User: The target is a metalloregulator ArsR/SmtB family transcription factor from Gammaproteobacteria.

Target sequence: MSSADLLNSLSHPTRLHIVQLLHTENGLCVNDVAARLEISQANASRHLCLLNQGGAVVFERQHNKKIYKAKPLVVELINTAEEAAKH

Starting minibinder: SPEPRRANRRFLRLLKIVVIELLGVPESEADRFVANVARALEREGTPRAAADALRAERPPGVTSFMLEIFERFVGIGETMAERRRRENQ

The predicted pose of the binder on its target:
Amino acid sequence: MSSADLLNSLSHPTRLHIVQLLHTENGLCVNDVAARLEISQANASRHLCLLNQGGAVVFERQHNKKIYKAKPLVVELINTAEEAAKH
Amino acid sequence: SPEPRRANRRFLRLLKIVVIELLGVPESEADRFVANVARALEREGTPRAAADALRAERPPGVTSFMLEIFERFVGIGETMAERRRRENQ
């Protein structure tokens, strides 16, 4: 995974929102992400896959579900970029 | 004004790390790039304006690849700031 892959995975408003949501909730499965964002389960799954491939999120299995969590460094990156933009 | 200065310092630190990791350049080259971004931020007042100014006239020490990385950080920040405003309505 390269920094370019990470930045590409974060270059979408929905995926940034998913990272924020996963951080706030300390992890969610696909169904919960879909429900909270009011998008289809297929759409949520696609975004989570792209985030995982880019290294922005990880998952672990709990009770036969993938629980996705945002990486702390990625959350820091997004927060500092947001703070700089608010000027 | 500690808040904007602290945000810019953290932003520039992360930008430096990403440029080094992505492009494999020496720290001195990344430092020159970050210094140019810092000056542009002070001169222009916002990250978007700084990025636009650097794109219009790239100084020595700012490659097109480094500038693109900075522009992606700016875009991420703008997207998050806009979403935050919608949440606060």
């Amino acid at each position: 995974m390269s920094s370019a892959d990470l930045l590409n995975s974060l270059s979408h408003p929905t995926r940034l929102h998913i990272v924020q949501l996963l951080h706030t909730e300390n992890g969610l499965c696909v169904n919960d992400v879909a429900a909270r964002l009011e998008i289809s389960q297929a759409n949520a799954s696609r975004h989570l896959c792209l985030l995982n491939q880019g290294g922005a999120v990880v998952f672990e299995r709990q009770h036969n579900k993938k629980i996705y969590k945002a990486k702390p460094l990625v959350v820091e990156l997004i927060n500092t970029a947001e703070e700089a933009a608010k000027h | 004004s500690p808040e904007p200065r602290r945000a810019n310092r953290r932003f520039l630190r992360l930008l430096k790390i990403v440029v080094i990791e992505l492009l494999g350049v020496p720290e001195s080259e990344a430092d020159r790039f970050v210094a140019n971004v810092a000056r542009a931020l002070e001169r222009e007042g916002t990250p978007r304006a700084a990025a636009d100014a650097l794109r219009a006239e790239r100084p020595p020490g700012v490659t097109s690849f480094m500038l693109e990385i900075f522009e992606r950080f700016v875009g991420i920040g703008e997207t998050m700031a806009e979403r935050r405003r919608r949440e606060n309505q």

Reply: All structures and binding effects here are computed, not measured, and may be mistaken.

User: Does Gly77Leu make this a better or a worse binder?

Reply: A far worse one, by prediction. Gly77, in the binder's fourth helix, just grazes target Ala81, Glu82 and Ala85. With leucine, no reliable bound arrangement emerges, suggesting there is little room for a side chain.

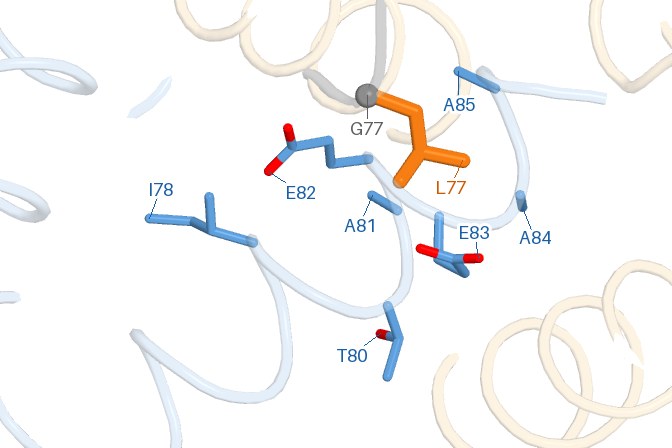
Gly77Leu overlaid on the earlier pose near target Ala81, Glu82 and Ala85, with old side chains gray, new ones orange and target residues blue. The close-ups each come from a single predicted structure, whose polar contacts are dashed; the discussion ignores those that don't recur across predictions.

User: Is the Pro47Leu variant a poorer binder than the starting design?

Reply: No, it is predicted to be equivalent. In helix 3, proline rests against target Ala84 and Ala85, while leucine keeps only Ala84. Binder Glu21 also loses its hydrogen bond to target Ser3, and binder Leu22 its contact with target Ala4, at no evident cost.

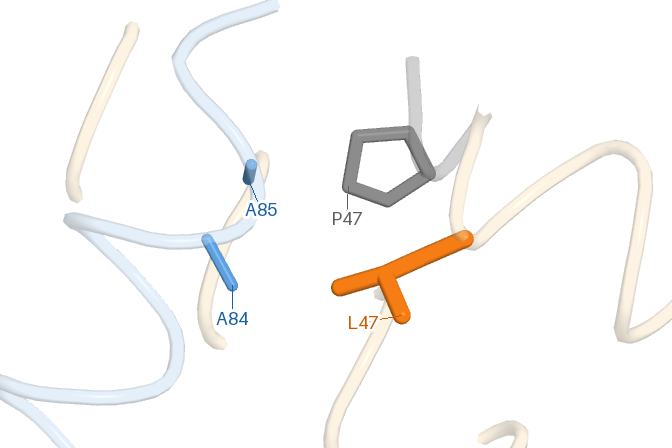
Pro47Leu beside target Ala84 and Ala85.

User: What's the binding outcome of Gly77His?

Reply: A large predicted reduction. Glycine's light touch on the target helix gives way to an uncertain placement of the whole binder, probably because the ring cannot fit.

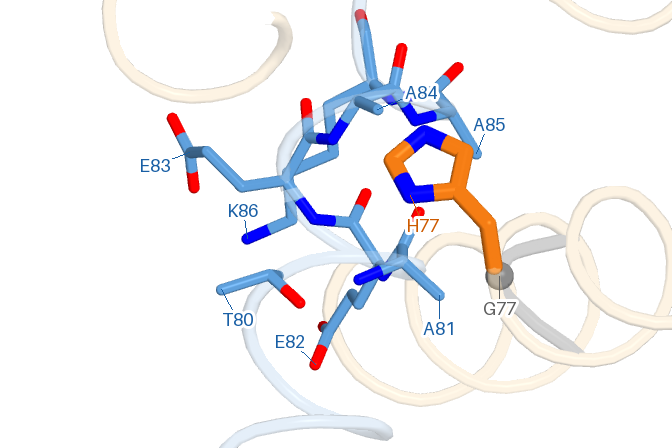
Gly77His overlaid on the earlier pose, along target Thr80 through Lys86.

User: Rank Phe11Leu plus Leu22Asp against the current lead: which binds more strongly?

Reply: The variant is predicted stronger and becomes the current lead. Both swaps lie in helix 1. Phe11 lies against target Ala81 and Ala84, whereas Leu11 only brushes Thr80 and Ala84, and binder Arg10 loses target Thr80. Asp22 keeps leucine's contacts with target Ser3 and Ala4 and adds hydrogen bonds to their backbone. Aspartate suits the exposed amides at the start of a helix, but neither swap can be credited alone.

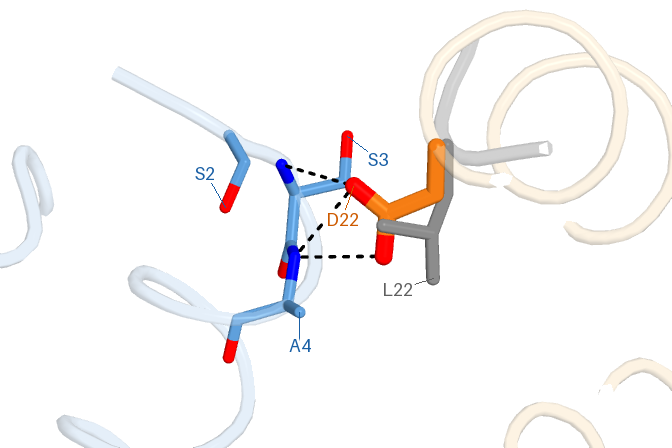
Leu22Asp beside target Ser2, Ser3 and Ala4.

User: How should Glu21Arg with Arg72Thr rank against the current lead?

Reply: Level with it in predicted binding, so neither is kept. Binder position 21 hydrogen-bonds to target Ser3 with either charge. In helix 4, Thr72 retains arginine's contact with target Leu7 but drops the hydrogen bond to Asn8, which may be dispensable.

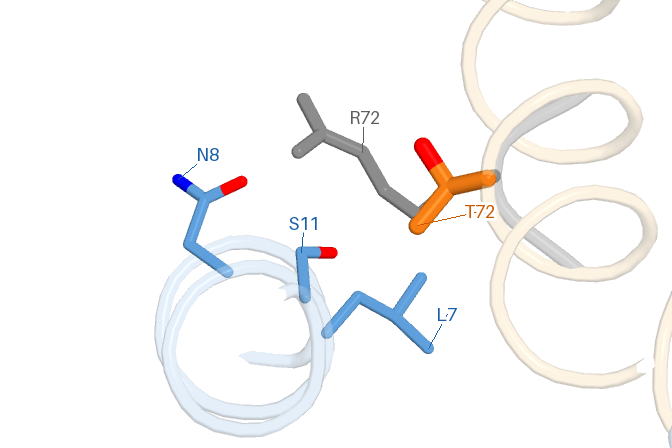
Arg72Thr near target Leu7, Asn8 and Ser11.

User: Do Arg72Met and Gly77Ser together make a better or a worse binder?

Reply: A much worse binder, as modelled. Met72 touches target Leu7 and Asn8 without arginine's hydrogen bond. Ser77 presses on target Ala81 and hydrogen-bonds to the backbone of Ala81 and Ala85. Binder Phe73 gains target Thr80 and Ala81, while binder Asp22 loses its bond to target Ala4. Crowding at position 77 may outweigh the new contacts, though the swaps are not separated.

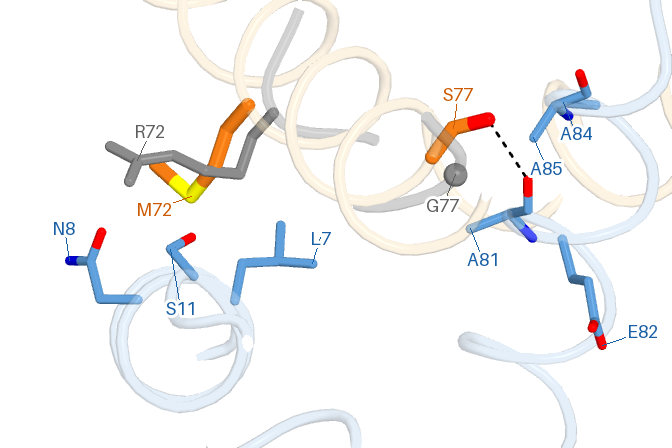
Arg72Met and Gly77Ser with target Leu7, Asn8, Ala81 and Ala85.

User: Is the Arg72Lys variant a poorer binder than the current lead?

Reply: No, it is predicted to bind better and takes over as lead. Lysine keeps the positive charge and the contact with target Leu7, but lacks the hydrogen bond to Asn8 here. These contacts do not explain the gain.

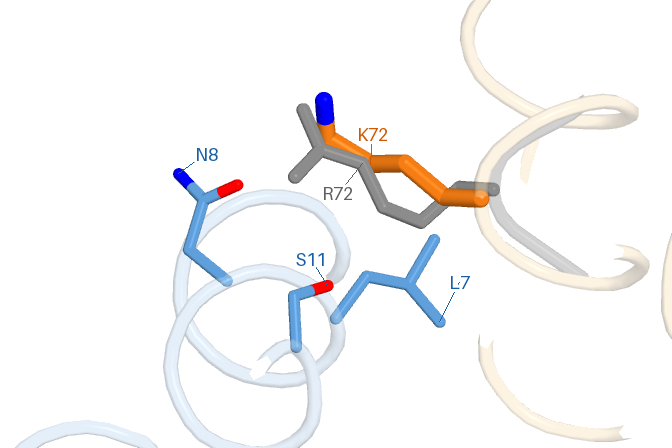
Arg72Lys near target Leu7, Asn8 and Ser11.

User: What's the binding outcome of Pro2His with Glu3Lys?

Reply: No meaningful shift is predicted, and the lead stands. In the binder's opening loop, neither residue at position 2 makes lasting contact, and Lys3 gives up only glutamate's faint touch on target Glu83.

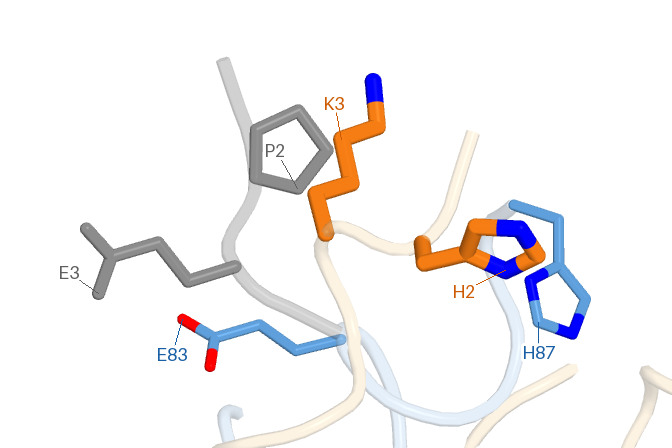
Pro2His and Glu3Lys with target Glu83 and His87.

User: Which binds more strongly, Gly77Asn or the current lead?

Reply: The current lead, by a wide predicted margin. Where glycine skims target Ala81, Glu82 and Ala85, asparagine yields no trustworthy complex. Polar and nonpolar replacements both fare badly, pointing to size as the problem.

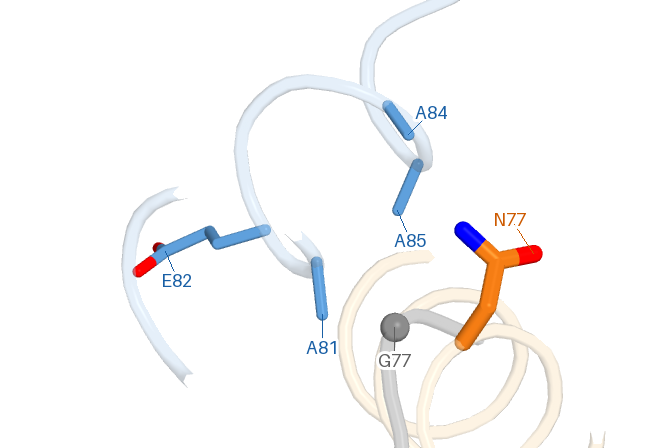
Gly77Asn with target Ala81, Glu82, Ala84 and Ala85.

User: How should Asp22Ile rank against the current lead?

Reply: Level with it, by prediction, so aspartate stays. Isoleucine still sits against target Ser3 and Ala4, but its side chain cannot hydrogen-bond to the Ala4 backbone. That bond seems unnecessary, or nonpolar contact makes up for it.

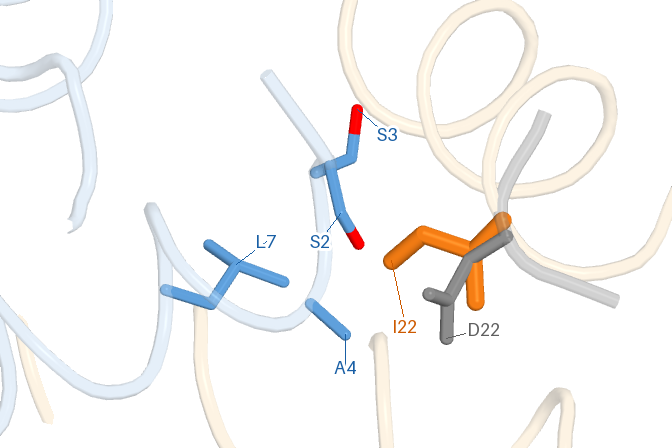
Asp22Ile near target Ser2, Ser3, Ala4 and Leu7.

User: Do Pro4Thr and Pro47Phe make this binder better or worse?

Reply: Far worse, in the predictions. Position 4, in helix 1, still meets target His87, and position 47 still meets target Ala84. Binder Leu11 gains target Thr80, while binder Ile76 loses target Ile78. Replacing two rigid prolines could disturb the helices, but these modest contact changes leave the cause unclear.

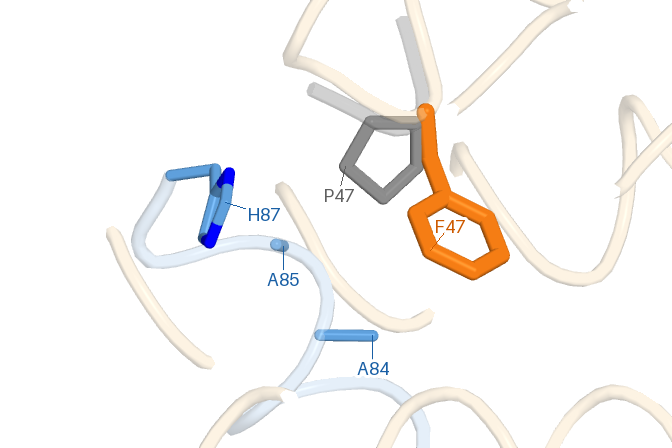
Pro47Phe near target Ala84, Ala85 and His87.

User: Is Phe73Trp with Met80Lys a poorer binder than the current lead?

Reply: Yes, it is expected to be much poorer. In the lead's fourth helix, Phe73 contacts target Leu7 and Leu77, and Met80 nestles among target Leu16, Gln20, Ile78 and Glu82. The variant has no dependable placement. A bulkier ring, a charge in a partly hydrophobic pocket, or both could be responsible.

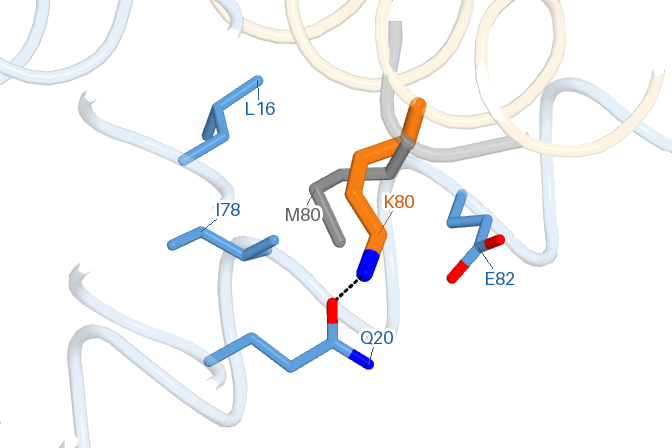
Met80Lys with target Leu16, Gln20, Ile78 and Glu82.

User: What's the binding outcome of Val18Tyr plus Gly77Leu?

Reply: A predicted reduction. In helix 1, Tyr18 trades valine's contact with target Ser3 for Leu7 and Leu73, while binder Leu77 bears on target Ala81. Binder Ile17 gains target Leu73, binder Ile76 gains target Leu7, binder Asp22 leaves target Ala4 and bonds to the Ser3 backbone, and binder Pro47 loses target Ala84. Such scattered changes suggest the binder shifts to accommodate the added bulk.

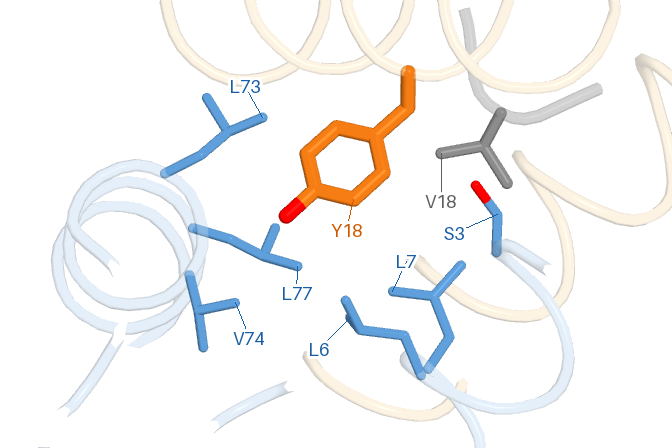
Val18Tyr near target Ser3, Leu7, Leu73 and Leu77.

User: Rank Asp31Glu with Pro59Phe against the current lead: which binds more strongly?

Reply: Neither; they look equivalent in the predictions, and the lead is unchanged. Binder positions 31, in helix 2, and 59, in a loop, make no persistent target contact before or after.

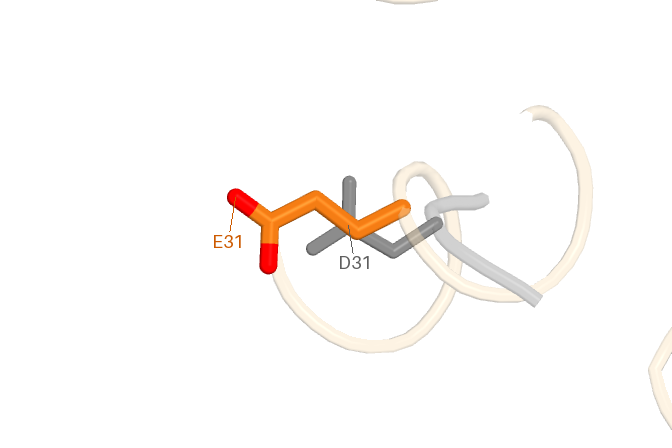
Asp31Glu, with no target residue close enough to draw.

User: How should Gly77Trp rank against the current lead?

Reply: Far below it in predicted binding. No credible complex forms, presumably because the largest side chain cannot fit where glycine approaches target Ala81, Glu82 and Ala85.

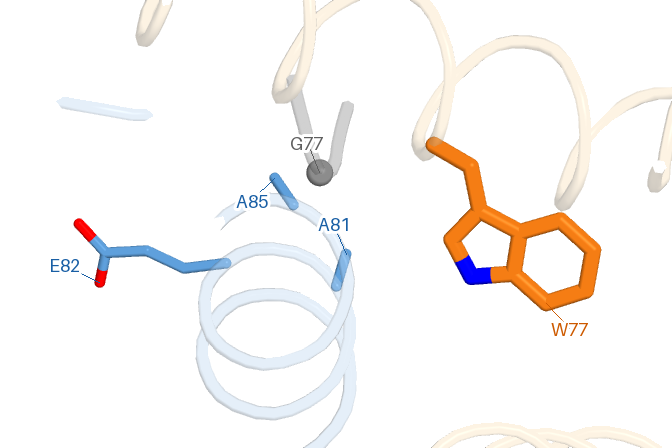
Gly77Trp with target Ala81, Glu82 and Ala85.

User: Do Asp22Ser and Phe73Ile make a better or a worse binder?

Reply: A far better one, as computed, and both are kept. Ser22 loses aspartate's backbone hydrogen bond and only brushes target Ser3 and Ala4. Ile73 keeps target Leu7 but releases Leu77, while binder Leu11 settles against target Ala84. Smaller side chains may let the helices seat more comfortably, but the contacts do not establish this or show which swap matters.

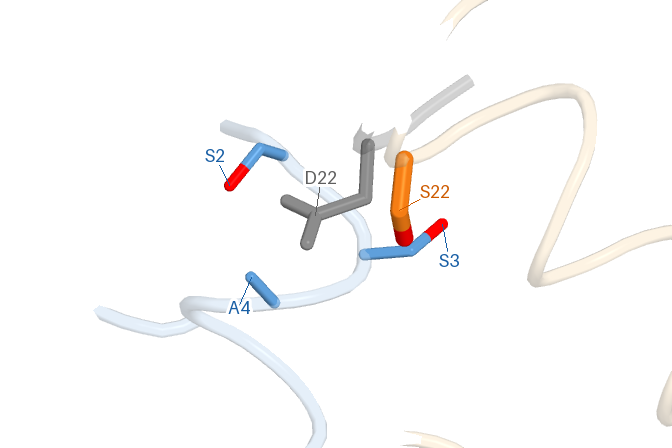
Asp22Ser beside target Ser2, Ser3 and Ala4.

User: Which design is best overall?

Reply: That last variant, predicted to bind far better than the start. It carries Phe11Leu, Leu22Ser, Arg72Lys and Phe73Ile.

Final sequence: SPEPRRANRRLLRLLKIVVIESLGVPESEADRFVANVARALEREGTPRAAADALRAERPPGVTSFMLEIFEKIVGIGETMAERRRRENQ

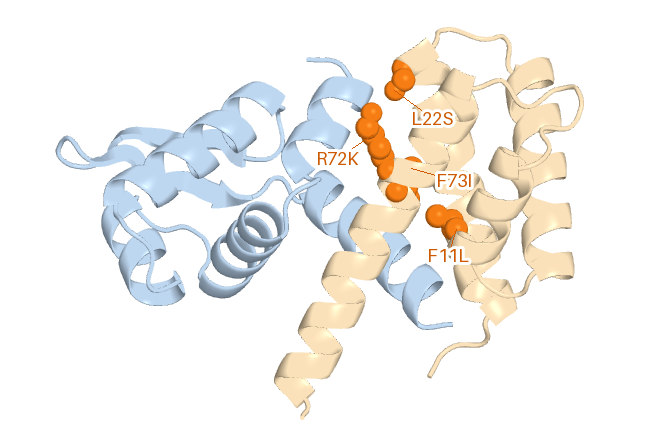
The final complex, with the target pale blue, the binder pale orange and side chains that differ from the start as orange spheres.

User: What does this target want from a binder?

Reply: The predictions favor a close-fitting hydrophobic face with polar edges. On binder helix 4, Ile73 meets target Leu7, Ile76 meets target Leu10 and Leu16, Thr79 meets target Pro13 and Leu16, and Met80 sits by target Leu16 and Ile78. Lysine is preferred at binder position 72, where it touches target Leu7 and, in the final complex, hydrogen-bonds to Asn8. Binder Arg83 hydrogen-bonds to target His17, and binder Arg84 forms a salt bridge with target Glu82.

Alongside, the binder's nonpolar Pro4, Ala7, Leu11, Leu14 and Pro47 cover the target from Leu77 to His87, and binder Glu21 bonds to target Ser3. Many of these roles rest on modelled contacts alone. Binder position 22 tolerates varied chemistry, with serine doing best in company with Ile73.

Above all, the predictions favor glycine at binder position 77, since every variant with a side chain there falls behind. They also argue against pairing Phe73Trp with Met80Lys, or Pro4Thr with Pro47Phe, and against adding bulk merely to gain contacts.